Substitutions in a minibinder against a DUF2281 domain-containing protein

The target is a DUF2281 domain-containing protein.

Target sequence: MNEDNSKRIWAYMQKAGDRLAGKLPPSRHHPKGRNPYAHIAICVRSKFEMTYKEIPDERIDEVIEYIEHLVQNPS

Starting binder sequence: SEKEKEELIYEILDIFSIVLSNKELKELKNKINSKKGKPPKIFKSSAIKILSKLVSIEQLKQAKKLVKGYKSESKRKFLKKLFKEAIKAKQ

Predicted starting complex, target first:
Amino acid sequence: MNEDNSKRIWAYMQKAGDRLAGKLPPSRHHPKGRNPYAHIAICVRSKFEMTYKEIPDERIDEVIEYIEHLVQNPS
Amino acid sequence: SEKEKEELIYEILDIFSIVLSNKELKELKNKINSKKGKPPKIFKSSAIKILSKLVSIEQLKQAKKLVKGYKSESKRKFLKKLFKEAIKAKQ
Repeated sequence: MNEDNSKRIWAYMQKAGDRLAGKLPPSRHHPKGRNPYAHIAICVRSKFEMTYKEIPDERIDEVIEYIEHLVQNPS
Repeated sequence: SEKEKEELIYEILDIFSIVLSNKELKELKNKINSKKGKPPKIFKSSAIKILSKLVSIEQLKQAKKLVKGYKSESKRKFLKKLFKEAIKAKQ
């Protein structure tokens, strides 16, 4: 992504993390709860096989849609 | 405790999954898990060196903003200080 789109996605990811706060169950390595901001980034990296900054600009709508899915389906 | 220190390692890796490429994250994981037991006080000093070499000041500043996602105040303070010291080491 170019710098402007990277900042837009970063801001969207932070707001999505705010929406997920307190809704993520604990995990084996995070028994006191998971960081929702890290969770979103890990899922995006897993889905697209690259960090959000490396995703092509033409795929930005796919990234936003997937993040919205993550917020609607906390797991 | 030992368990809490291990949790901090995973929390650091989770935060940097946001800002690092796949190659950088793999290298960070290798250096943090670089064998021979656990890293109590030495881990902090080693982590500062590793982070200052592998990540940019911008990446460290972004990571520092995400510390707010942890509920534990002691975790937040520790991680904020760790990232602040890594930024200083690069300047």

All structures and binding effects are computed rather than measured, and may be mistaken.

1. The mutant I42V, Q62N, K71A leaves predicted binding essentially unchanged, and the starting design remains the incumbent. In binder helix 4, the shorter Asn62 still rests against target Trp10 but lacks the hydrogen bond that Gln62 makes to target Lys53. Binder position 42 lies away from the interface, and Lys71 only grazes target Lys32.

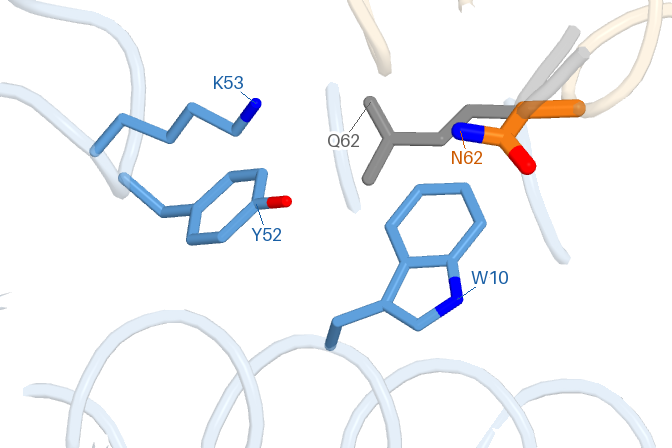
Q62N near target Trp10, Tyr52 and Lys53, with the old side chain in gray, the new one in orange and target residues in blue. Each close-up shows one of several predicted models, with close polar atoms joined by dashes; the description keeps to bonds found in a majority of the models.

2. With I15Y and F16D, predicted affinity is lower. In the incumbent's helix 1, Ile15 brushes target Asn35 and Phe16 makes no lasting target contact. The mutant has no reliable modelled complex, so the cause is unclear.

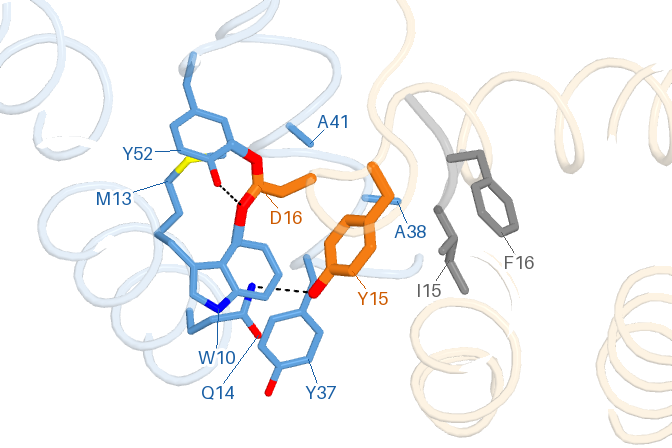
I15Y and F16D, with target residues including Trp10, Tyr37 and Ala38.

3. Together, F16S, Q59D and A66 in place of leucine (L66A) are expected to enhance affinity greatly, and this mutant becomes the incumbent. In binder helix 4, Asp59 forms a salt bridge with target Lys53, where the neutral Gln59 had no steady partner. Ala66 gives up the leucine's contact with target Trp10 but keeps the packing against target Tyr37 and the backbone hydrogen bond to target Asn35. Binder Ser16 stays off the interface. The new charge pair and an easier fit at position 66 are both plausible contributors.

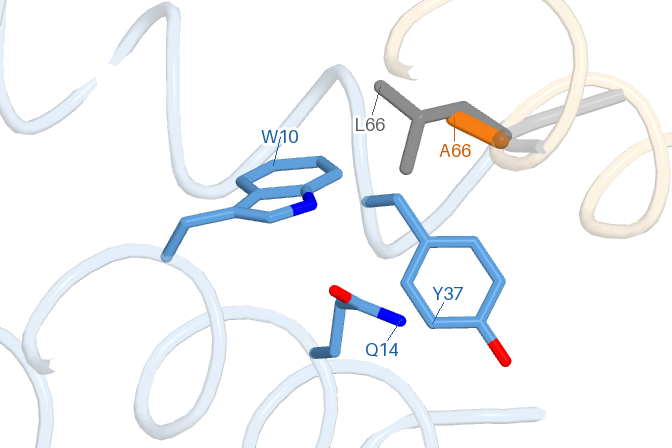
L66A beside target Trp10, Gln14 and Tyr37.

4. Predicted binding is sharply reduced by E11K, S21N and G69I. All three original residues sit at the edge of contact: Glu11 by target His30, Ser21 by target Arg45, Thr51 and Glu54, and Gly69 by target Arg34 through Tyr37. The mutant cannot be placed with confidence. Larger side chains at 21 and 69 may lack room.

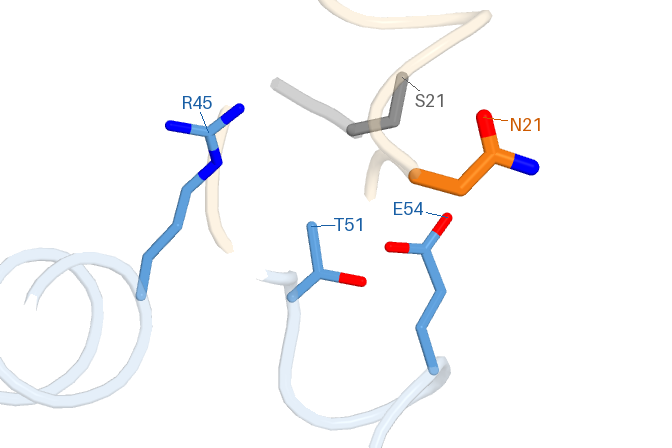
S21N near target Arg45, Thr51 and Glu54.

5. The pair S17I and S21R gives much lower predicted affinity. Binder Ile17 keeps the serine's backbone hydrogen bond to target Arg45 and adds packing against target Ala41, Ile42 and Arg45. Salt bridges appear between binder Arg21 and target Glu54, and between binder Lys68 and target Asp18. These added contacts look favorable and do not explain the loss.

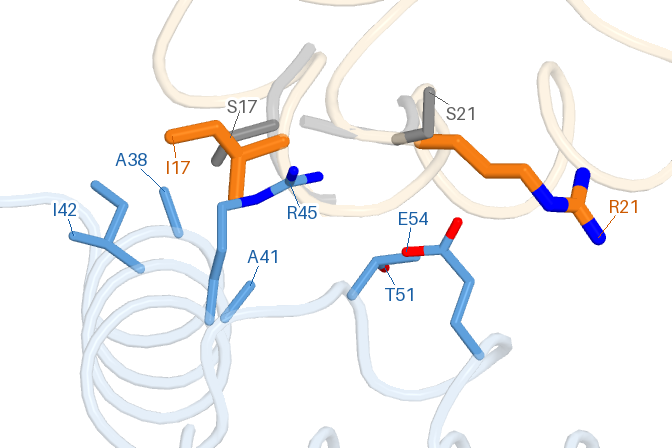
S17I and S21R, with target Ala41, Ile42, Arg45 and Glu54.

6. Combining S17K, D59E and A66Y is expected to reduce affinity greatly. The substitutions enlarge two binder residues whose backbones bond to target Arg45 and Asn35, and lengthen the acid paired with target Lys53. Crowding is possible, but there is no dependable structure to show it.

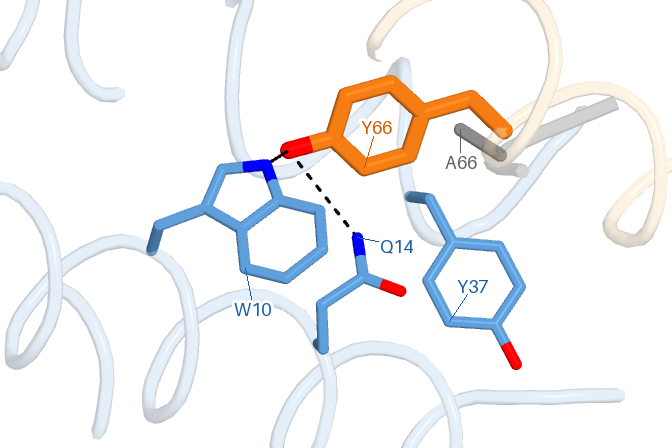
A66Y beside target Trp10, Gln14 and Tyr37.

7. For Q62I, A66Y and Y70T, predicted affinity is lower. Binder Tyr66 spreads over target Trp10, Gln14 and Tyr37 and hydrogen-bonds to Gln14. The nonpolar Ile62 still meets target Trp10 but cannot make the glutamine's hydrogen bonds to target Tyr52 and Lys53, and Thr70 retains little of the tyrosine's contact with target Asn35. These losses may outweigh the new packing.

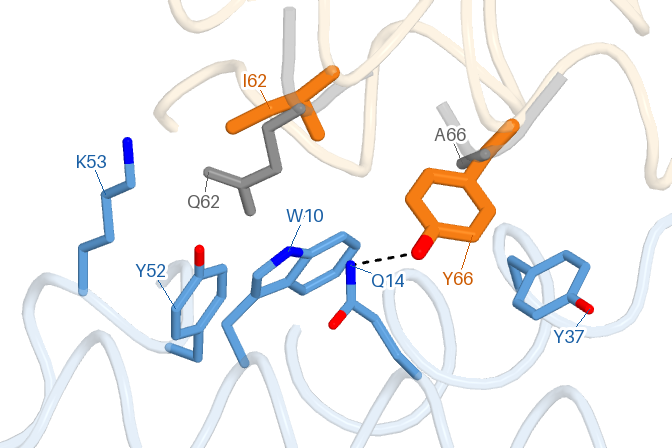
A66Y and Q62I, with target Trp10, Gln14, Tyr37, Tyr52 and Lys53.

8. The mutant S21K, Q62M, G69T shows strongly reduced predicted binding. No trustworthy complex emerges. Methionine lacks the amide that binder Gln62 offers to target Tyr52 and Lys53, and the other two substitutions add bulk close to the target surface, so any of the three could be responsible.

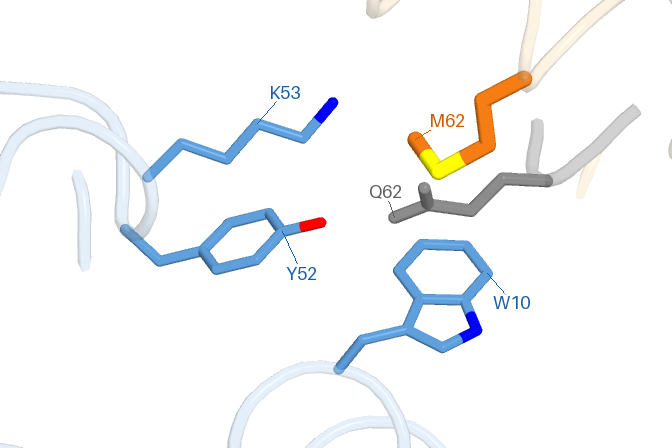
Q62M near target Trp10, Tyr52 and Lys53.

9. Predicted affinity is far lower with I18L, S21E and G69T. Binder Ile18, in helix 1, fits a hydrophobic patch formed by target Trp10, Ala38 and Ala41, which the differently branched leucine may suit less well. Binder Glu21 could also repel target Glu54. Both ideas are tentative, since the mutant's placement is uncertain.

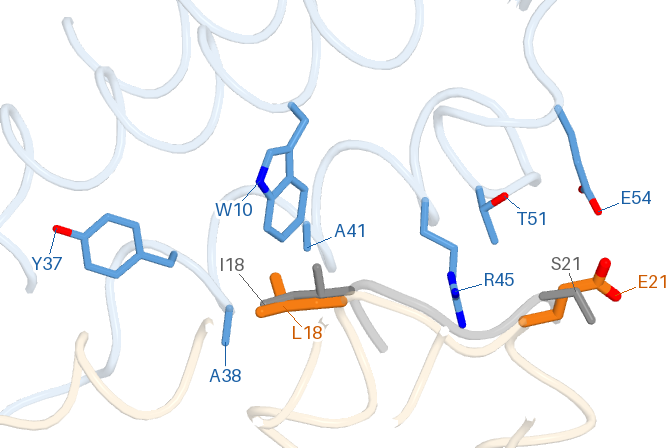
I18L and S21E, with target Trp10, Ala38, Ala41, Arg45 and Glu54.

10. Introducing D14V and E58D is expected to reduce affinity substantially. Binder Asp14 hydrogen-bonds to target His30 and lies against target Ile42, whereas valine loses the bond and only skims the surface. Binder Asp58 withdraws from the like-charged target Glu3, which should be harmless, so position 14 is the likelier cause.

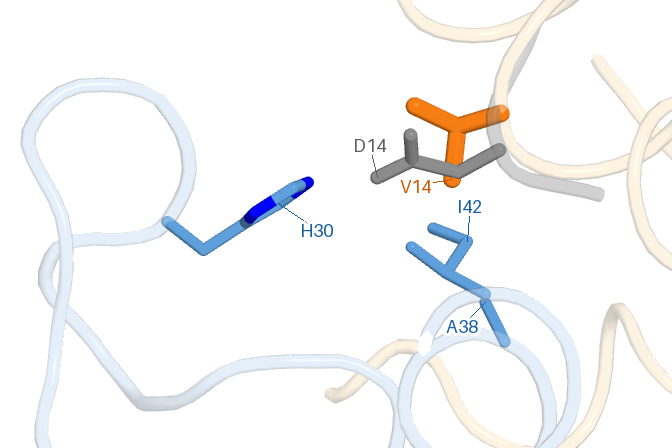
D14V near target His30, Ala38 and Ile42.

11. With D59F and A66L, predicted binding is greatly reduced. The mutant has no well-defined bound arrangement. Phenylalanine cannot replace the salt bridge to target Lys53, and leucine restores bulk beside target Tyr37, undoing both interface changes of mutant 3.

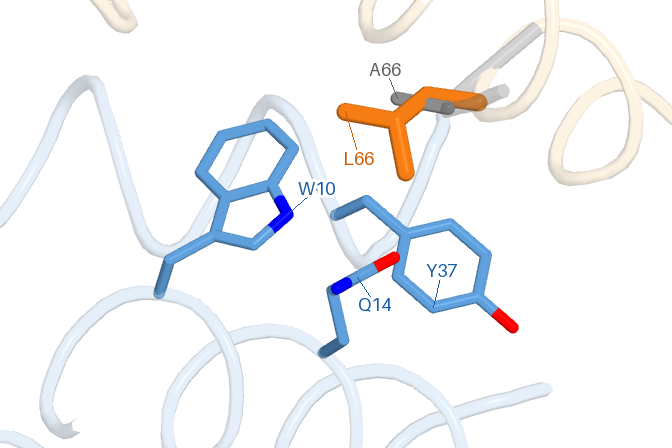
A66L beside target Trp10, Gln14 and Tyr37.

12. The substitutions D14S, D59K and A66D give much lower predicted affinity. Without a reliable complex, chemistry suggests several liabilities. Binder Lys59 would face the like charge of target Lys53, Asp66 would press a charge against the ring of target Tyr37, and Ser14 may not reach target His30.

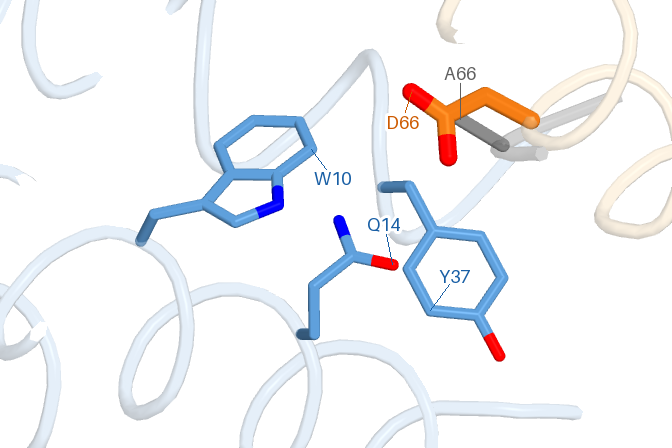
A66D beside target Trp10, Gln14 and Tyr37.

13. Pairing E58I with A66T is expected to reduce affinity sharply. Removing the binder's acid near target Glu3 brings no net benefit. The β-branched threonine may fit poorly against target Tyr37 or strain binder helix 4, although the complex is too uncertain to tell.

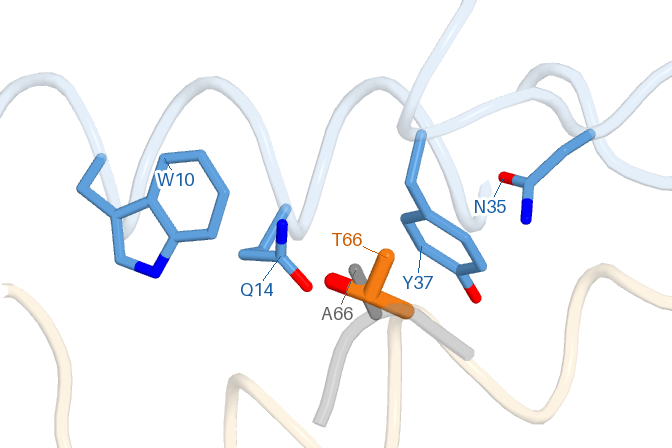
A66T with target Trp10, Gln14, Asn35 and Tyr37.

14. For E7L, E11V and K68L, predicted affinity is far lower. Binder Leu68 loses the lysine's packing against target Tyr37. Binder Leu7 meets target His29, Val11 remains marginal, and binder Tyr10 and Tyr70 settle against target His30. Meanwhile, binder Asp14 loses its hold on target His30 and Ile42, suggesting that the rearrangement displaces more useful contacts than it creates.

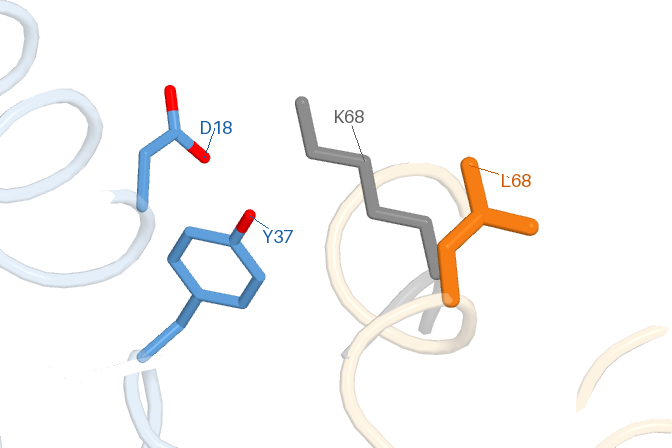
K68L near target Asp18 and Tyr37.

15. Predicted binding is reduced by Y10S, D14V and E58Q. Binder Ser10 cannot cover target His29 as the tyrosine does, and Val14 again forfeits the contacts with target His30 and Ile42, while Gln58 has no steady partner. A new salt bridge from binder Lys68 to target Asp18 apparently fails to offset the losses along helix 1.

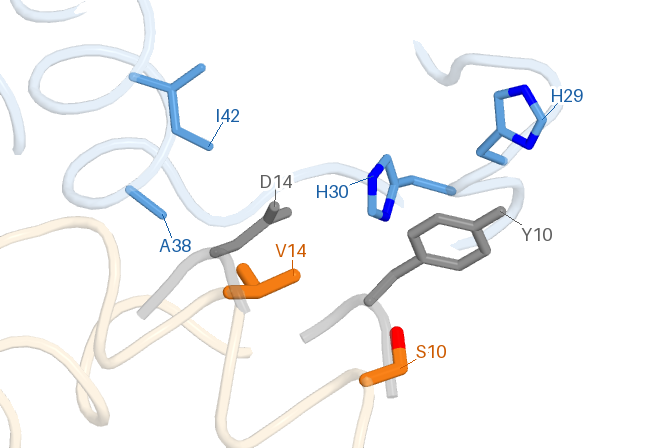
D14V and Y10S, with target His29, His30, Ala38 and Ile42.

16. With E11S and Q62N, predicted affinity is higher, and this mutant replaces mutant 3 as the incumbent. Binder Asn62 trades hydrogen bonds to target Tyr52 and Lys53 for one to target Trp10, against which it still packs. Ser11, like the glutamate, only brushes target His30. The new bond may help, but Q62N forms no such bond and brings no gain in mutant 1, so the surrounding sequence or E11S may also matter.

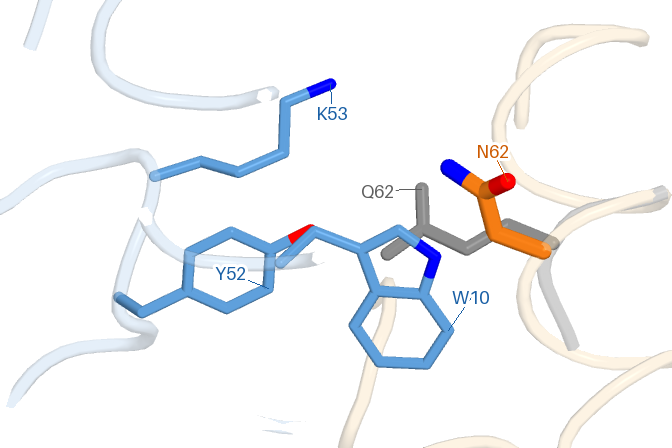
Q62N near target Trp10, Tyr52 and Lys53.

17. The mutant S11E, D59E, A66L has much lower predicted affinity. Binder Glu59 preserves the salt bridge to target Lys53, and position 11 stays peripheral. Binder Leu66 reaches target Trp10 and Gln14, while the hydrogen bond from binder Asn62 to that tryptophan disappears. A large residue at 66 may therefore disturb its neighbor's fit, though the substitution is not tested alone.

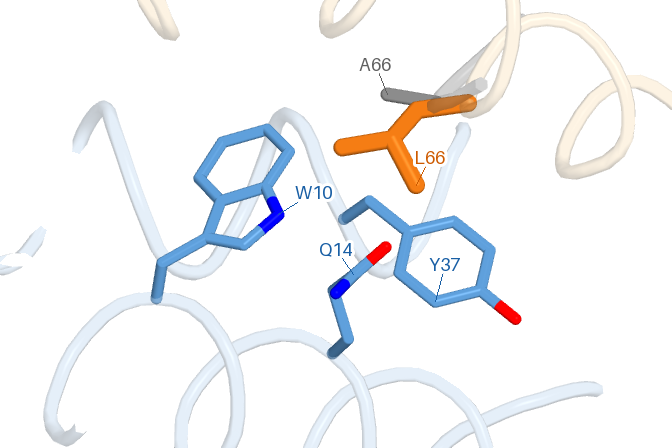
A66L beside target Trp10, Gln14 and Tyr37.

18. Together, L20H and K75S are expected to reduce affinity greatly. Binder His20 keeps the loop's backbone hydrogen bond to target Arg45, and Ser75, in helix 5, loses only a glancing contact with target His30. These small changes do not account for the result; the leucine may support the binder's own fold.

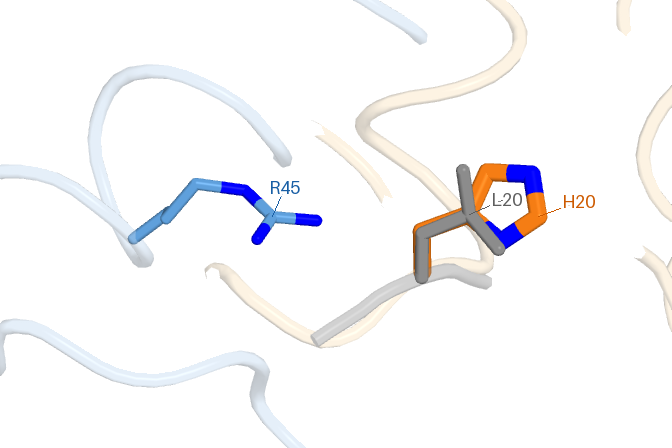
L20H beside target Arg45.

19. Predicted binding is improved by K5A, K65A and S72D, and the mutant becomes the incumbent. In a binder loop where Ser72 had no steady partner, Asp72 lies against target Lys32 and forms a salt bridge with it. Binder Glu58 also gains a salt bridge to target Lys7. Position 5 remains off the interface, and position 65 still only grazes target Gln14. The two charge pairs probably contribute, and removing two lysines may also ease the approach to these basic target residues.

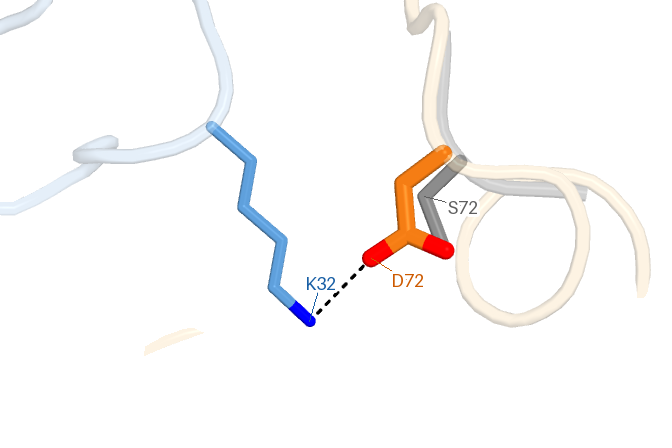
S72D beside target Lys32.

Mutant 19 is the best design overall, with a confidently modelled interface and far higher predicted affinity than the starting binder. It carries K5A, E11S, F16S, Q59D, Q62N, K65A, L66A and S72D.

Final binder sequence: SEKEAEELIYSILDISSIVLSNKELKELKNKINSKKGKPPKIFKSSAIKILSKLVSIEDLKNAKAAVKGYKDESKRKFLKKLFKEAIKAKQ

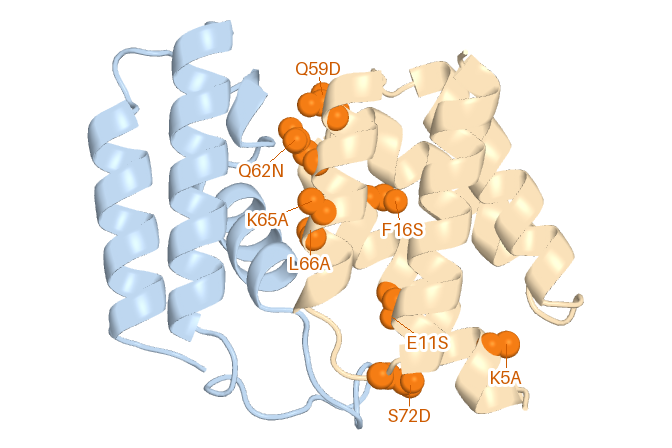
The final complex, with the target in pale blue, the binder in pale orange and side chains that differ from the start as orange spheres.

The predictions favor a binder that combines compact packing with acids facing the target's lysines. Along binder helix 1, this means a hydrophobic Ile18 on target Trp10, Ala38 and Ala41, an Asp14 that hydrogen-bonds to target His30, and an aromatic Tyr10 on target His29. Binder Asn22 and the backbone at positions 17 and 20 hold target Arg45. In helix 4 and the following loop, the favored residues are a short amide at 62 against target Trp10, alanine at 66 and lysine at 68 against target Tyr37, and tyrosine at 70 against target Asn35. Binder Glu58, Asp59 and Asp72 pair with target Lys7, Lys53 and Lys32, respectively.

The predictions disfavor larger side chains at binder positions 17, 21, 66 and 69, and loss of the aspartates at 14 and 59, even where a replacement adds contacts. Because every mutant combines substitutions, these preferences for individual positions remain inferences.